# Substitutions in an antibody Fv against an STY4528 family protein

The target is an STY4528 family pathogenicity island replication protein from Enterobacteriaceae.

Target sequence: MKSDDRLLFLSNPQQSVPKRLLLARNLSPREKFTWQLLRLHACDDGSGVFPSYNELQGWLSDQPESEKASRSTVSNALMMLRITRWLSLCQRLRDEQSGRITGNLYALHDAPLTHADACRMDS

Starting Fv, numbered sequentially along each chain: VH: EVQLVESGGGLIQPGGSLRLSCAASGLTFDVYLMSWVRQAPGKGLEWVSVIRDYTTINYADSVKGRFTISRDNSKNTLYLQMNSLRAEDTAVYYCARFSIEDSSWGQGTLVTVSS VL: DIQMTQSPSSLSASVGDRVTITCQASQDIFFLLNWYQQKPGKAPKLLIYDADFLQTGVPSRFSGSGSGTDFTFTISSLQPEDIATYYCQQFDPPNITFGQGTRLEIK

The two are predicted to dock like this:
Amino acid sequence: MKSDDRLLFLSNPQQSVPKRLLLARNLSPREKFTWQLLRLHACDDGSGVFPSYNELQGWLSDQPESEKASRSTVSNALMMLRITRWLSLCQRLRDEQSGRITGNLYALHDAPLTHADACRMDS
Amino acid sequence: EVQLVESGGGLIQPGGSLRLSCAASGLTFDVYLMSWVRQAPGKGLEWVSVIRDYTTINYADSVKGRFTISRDNSKNTLYLQMNSLRAEDTAVYYCARFSIEDSSWGQGTLVTVSS
Amino acid sequence: DIQMTQSPSSLSASVGDRVTITCQASQDIFFLLNWYQQKPGKAPKLLIYDADFLQTGVPSRFSGSGSGTDFTFTISSLQPEDIATYYCQQFDPPNITFGQGTRLEIK
């Protein structure tokens, strides 16, 4: 698990859940809900903490008060957000002392974006 | 543990048809991106088709119009209907489940297309 | 379809050697690249996803790097059990494309 992953929100922070997300035909309701769970944790300055698999497993269960969703269920939801361009992996985070990769920076989108558009950090 | 078992391979003449099946266990089948990948004898891996659900389907150009991928979530089974078979379709056909952090593969089923 | 070009097509190395395999995509695929190992008569096995993350249970001697169009797979100290064919895979549905493979042999 990548416990140090960060989550940036690329949008106007005053926007509600995007209509394009809710009406998208290439995402399931669970995947649309996963977007919203990520939005809850995202920050405009990139300081948001990506929820753990364990947390997402709990929130994505189909059975209230029952078992967690599987790790594969969580992985599939995140995969679909990435391949439909609602979530982008933008950067490897490194420990400055060791140079080892400690986590990832993801950008969460309020519209589908190419990786280039989502991950351009120069402005 | 995810297990994928392919069946339905065999010898067929050019122009013939064959239906492959892949039985899946150890996963919630209806939420997964499932795929067929083939490997001709002594050659590399070639992706054939992908399905997630009835609305997300794609094919390699080499098989478009001839192959049809489908799934039956009540039976946890993936299918590949292969029509108008050609000698170049001869390969081991793998059933695979792909995600970002994982992939699961069957052991493959051999399809031989020859006169 | 994009094209994935692997180099070399085959190589032979001694136990303990550092082995490097490269993969070039015909267009920008960002980090969306996996590395697979396939032993004779077996299904492929995922080793590395998203260019540089090791799959659970994969030995740390395996590593990947790169982004965009140029990617590298490295075995830091070759072991006898690493005899296999290695494939890069672009994973950007609706298209999934494999490189042509690199056959690795122990000298």

All structures and binding effects here are computed, not measured in a lab.

## The light chain around target H115, M79 and R92

Provided light L32->T is present in CDR-L1, the binder's predicted hold on the target stays about the same. Leucine rests against target H115, whereas threonine only grazes it, so that packing seems to contribute little. The starting design remains the running best.

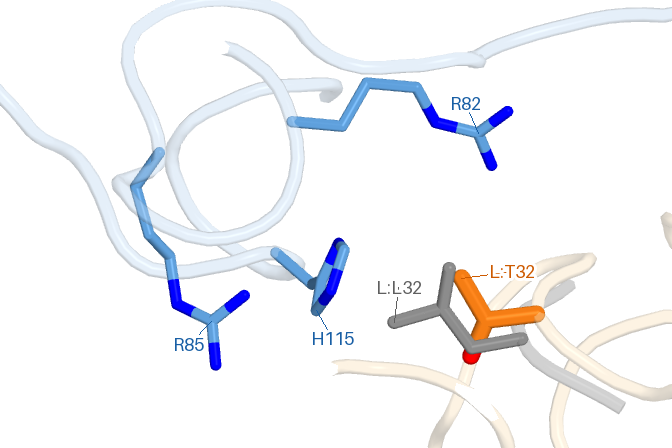
Light L32->T with target R82, R85 and H115, showing the old side chain in gray, the new one in orange and target residues in blue. The close-ups each come from a single predicted structure, whose polar contacts are dashed; only those that persist from model to model count as bonds in the text.

The CDR-L3 substitution light F91->Y weakens predicted binding. Phenylalanine lies against target M79, and the tyrosine variant cannot be placed reliably. The added hydroxyl may be hard to accommodate beside a nonpolar methionine, and phenylalanine stays.

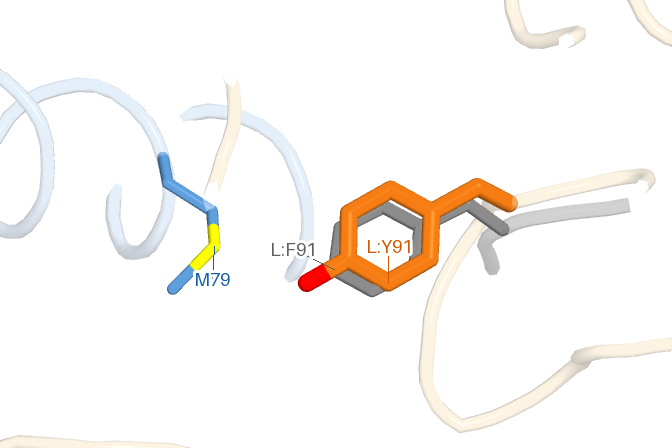
Light F91->Y beside target M79.

Light F30->V, in CDR-L1, yields a binder expected to grip about as firmly as the running best. Valine keeps the packing against target H115, and light D92 gains a hydrogen bond to that histidine. The ring appears dispensable, but the substitution is not carried forward.

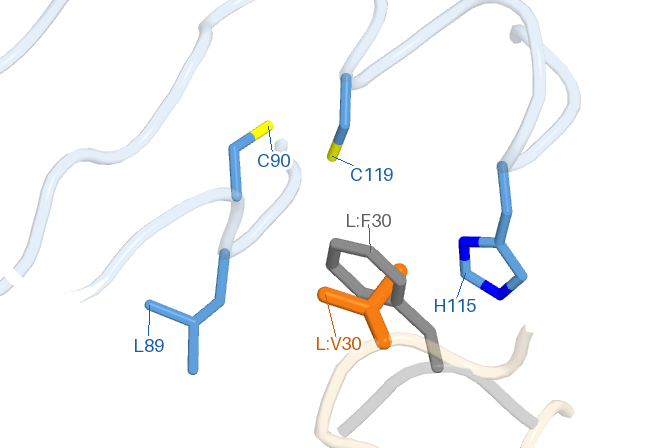
Light F30->V with target L89, C90, H115 and C119.

With light D50->R in CDR-L2, the modelled hold loosens. Aspartate forms a salt bridge with target R82, packs against target L89 and makes a backbone hydrogen bond to target R92. The variant has no dependable pose, plausibly because it puts a long, positive side chain among target arginines. Aspartate is kept.

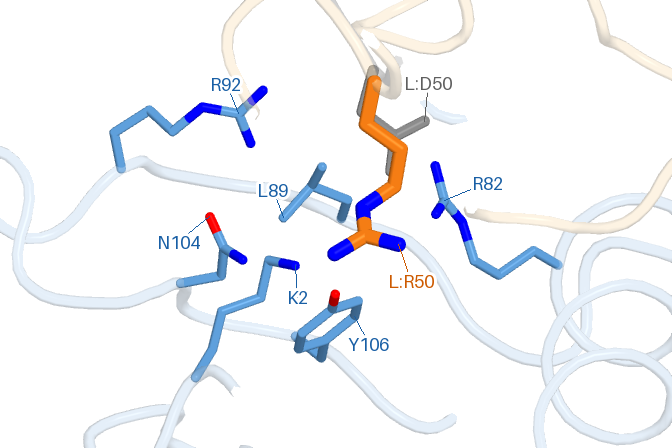
Light D50->R laid onto the earlier design's pose, with target K2, R82, L89, R92, N104 and Y106.

The framework substitution light Y49->M weakens computed binding and is dropped. Tyrosine only brushes target K2, and the variant's placement is uncertain, so direct contacts do not explain the loss. The ring may help support the neighbouring loops.

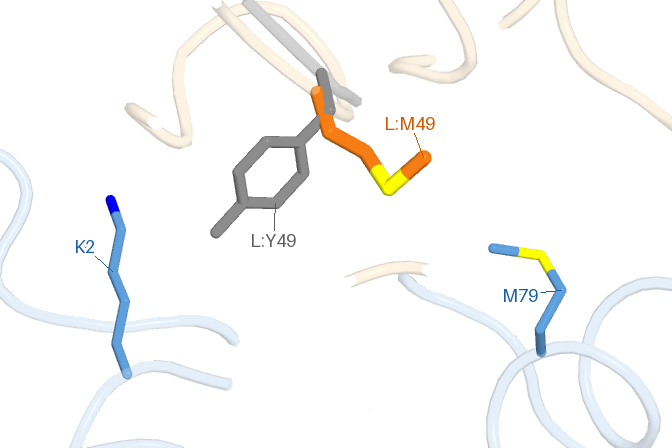
Light Y49->M with target K2 and M79.

Light F53->D, in CDR-L2, yields a binder predicted to grip more firmly than the running best. Phenylalanine lies against target K2, R92 and N104, while aspartate forms salt bridges with the first two. Matching their positive charges appears to be worth more than covering them with a ring. This variant becomes the running best.

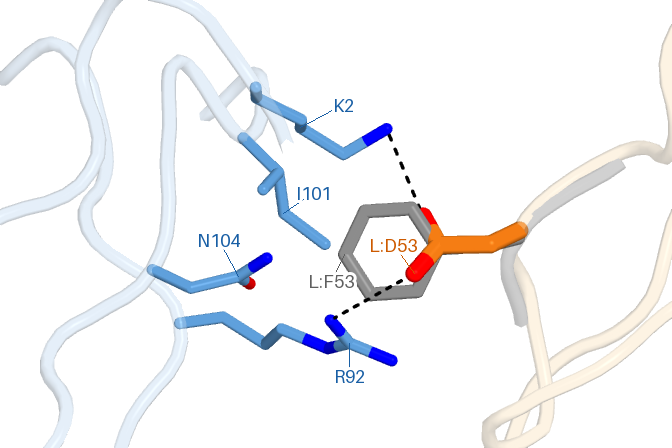
Light F53->D with target K2, R92, I101 and N104.

## The light chain near target R82, I83 and R85

Provided light L32->D is present, the hold is predicted to loosen. Aspartate trades packing against target H115 for a hydrogen bond to it and salt bridges with target R82 and R85. Light F31 gains contact with target C90, and light F91 with target I83. Heavy Y32 gains a hydrogen bond to target S72 but loses its packing against target N76, and heavy E101 loses its hydrogen bond to target Y53.

These contacts alone do not explain the result. Stripping water from a partly buried carboxylate may cost more than its new partners repay. Leucine stays.

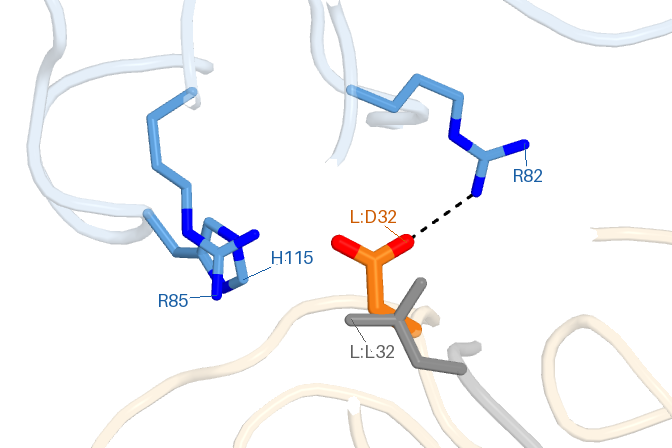
Light L32->D with target R82, R85 and H115.

At the same position, light L32->W greatly weakens predicted binding and is discarded. Where leucine meets target H115, tryptophan gives no trustworthy arrangement. Since the smaller threonine is tolerated, crowding is a likely cause.

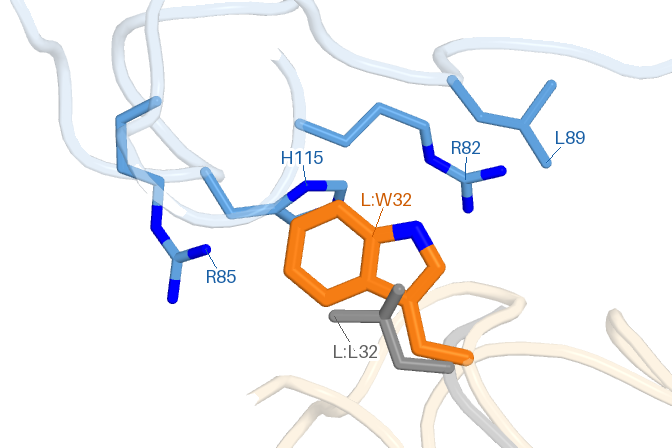
Light L32->W with target R82, R85, L89 and H115.

Light P93->A, in CDR-L3, yields a binder expected to grip less firmly than the running best. Proline sits against target I83, and the alanine variant's pose is unresolved. Proline probably supplies both nonpolar contact and loop rigidity, and it is retained.

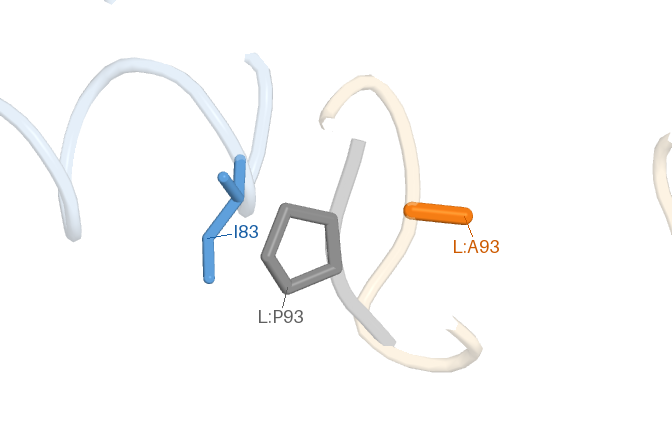
Light P93->A beside target I83.

## Around target E31 and the strand at L89

With heavy R52->Y in CDR-H2, the computed hold loosens. Arginine forms a salt bridge with target E31 and leans on target M80, while the variant cannot be positioned with confidence. Tyrosine offers packing surface but no positive charge, which likely accounts for the loss. Arginine stays.

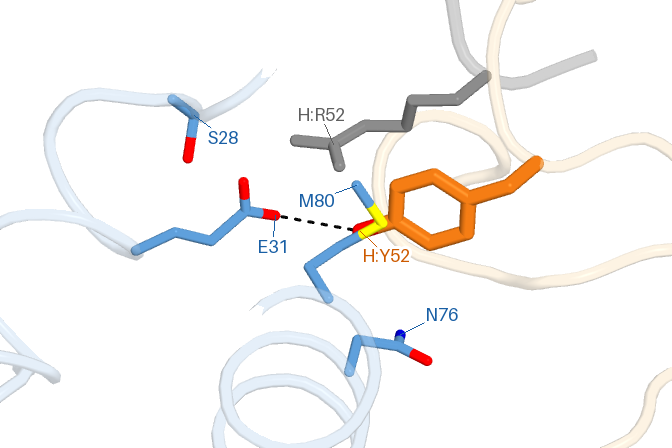
Heavy R52->Y with target S28, E31, N76 and M80.

The CDR-L1 substitution light F31->E sharply weakens predicted binding and is not kept. Phenylalanine covers target L89 and R92, and no reliable pose emerges with glutamate. Although an acid at light 53 pairs well with target R92, this position seems to need a nonpolar face against the strand.

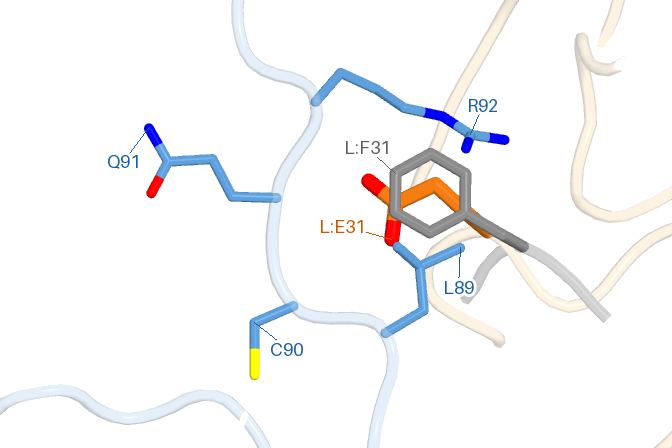
Light F31->E with target L89, C90, Q91 and R92.

## The heavy chain along the target helix from S72 to R82

Heavy I100->A, in CDR-H3, yields a binder predicted to grip far less firmly than the running best. Isoleucine nestles against target M79 and R82, whereas the alanine variant has no well-defined placement. A lone methyl group probably leaves this hydrophobic contact unfilled. Isoleucine remains.

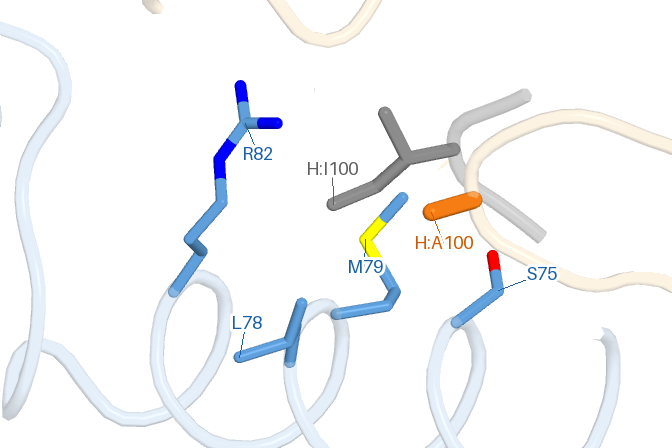
Heavy I100->A with target S75, L78, M79 and R82.

Provided heavy S99->M is present in the same loop, the modelled hold tightens greatly. Serine scarcely reaches target S75 and M79, while methionine packs against both and against target S72. Heavy L33 also gains contact with target M80, and light F30 with target A118. Heavy E101 exchanges a hydrogen bond to the backbone of target M1 for one to target S75.

The long, flexible side chain appears to fill space along the helix that serine leaves empty. It joins light F53->D in the running best.

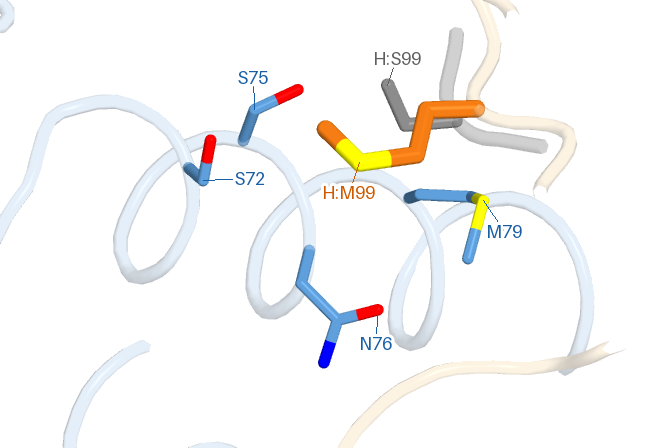
Heavy S99->M with target S72, S75, N76 and M79.

The CDR-H1 substitution heavy V31->D leaves predicted binding about as it is. The backbone hydrogen bond to target N76 persists, and aspartate adds a salt bridge with target R30. Competition from water may leave that pair with little net value. Valine is kept.

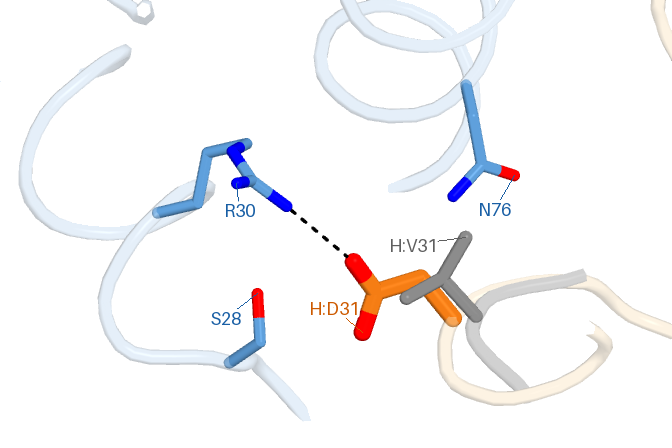
Heavy V31->D with target S28, R30 and N76.

Heavy R97->L, at the base of CDR-H3, yields a binder expected to grip far less firmly than the running best. Arginine only skims target S72, and leucine makes no lasting target contact. Elsewhere, heavy L33 loses its packing against target M80, and light F30 against target A118. These indirect losses suggest that arginine helps organize the binding loops, and it stays.

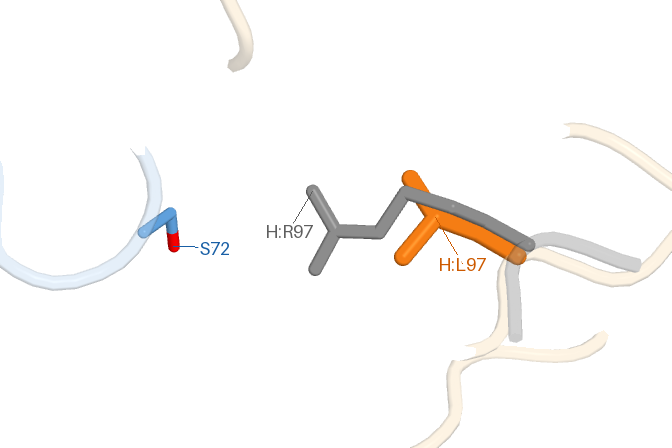
Heavy R97->L near target S72.

## CDR-L1 beside target H115

With light F30->G present, the predicted hold tightens. Phenylalanine contacts target S88, H115 and A118 in the running best, while glycine hardly reaches the histidine. Heavy Y32 also loses its packing against target S72, and heavy E101 its hydrogen bond to target S75.

Lost contacts do not explain a gain. Glycine may let the loop relax in a way that neither phenylalanine nor valine allows, though valine was tried in the starting design. The substitution is carried forward.

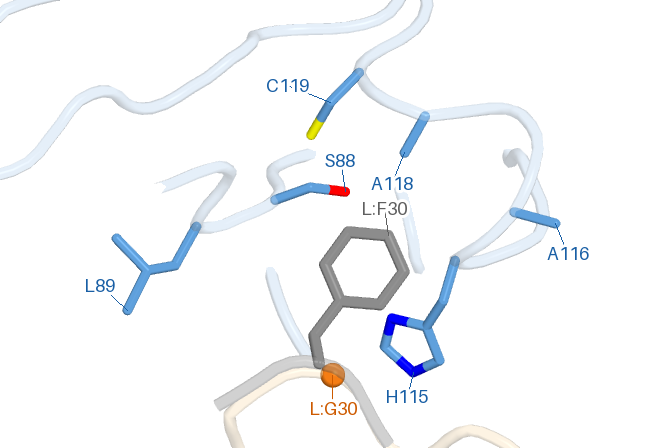
Light F30->G with target S88, L89, H115, A116, A118 and C119.

## The whole interface

The overall best design combines light F53->D, heavy S99->M and light F30->G. It is predicted to bind far better than the starting Fv, with a confidently modelled interface.

Final sequence: VH: EVQLVESGGGLIQPGGSLRLSCAASGLTFDVYLMSWVRQAPGKGLEWVSVIRDYTTINYADSVKGRFTISRDNSKNTLYLQMNSLRAEDTAVYYCARFMIEDSSWGQGTLVTVSS VL: DIQMTQSPSSLSASVGDRVTITCQASQDIGFLLNWYQQKPGKAPKLLIYDADDLQTGVPSRFSGSGSGTDFTFTISSLQPEDIATYYCQQFDPPNITFGQGTRLEIK

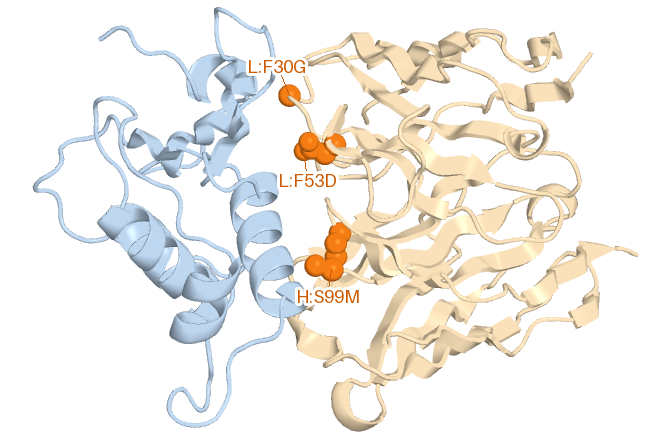
The final complex, with the target in pale blue, the binder in pale orange and side chains that differ from the start as orange spheres.

The predictions favor nonpolar coverage of the target helix from S72 to I83, supplied by heavy L33, M99 and I100 with light F91 and P93. They also favor the ring of light F31 against the target strand from L89 to R92. Matched charges surround this packing: light D50 pairs with target R82, light D53 with target K2 and R92, and heavy R52 with target E31. Light D52 and D92 pair with target R92 and R85 respectively, although no trial tests them.

Near target H115, the predictions prefer glycine at light 30 and a modest, uncharged residue at light 32. They argue against shrinking heavy I100, replacing light P93 with alanine, adding polarity at light 31 or 91, or breaking the charge pairs at light 50 and heavy 52. Heavy R97 and light Y49 look worth keeping despite their slight target contact, and a new salt bridge does not by itself ensure better predicted binding.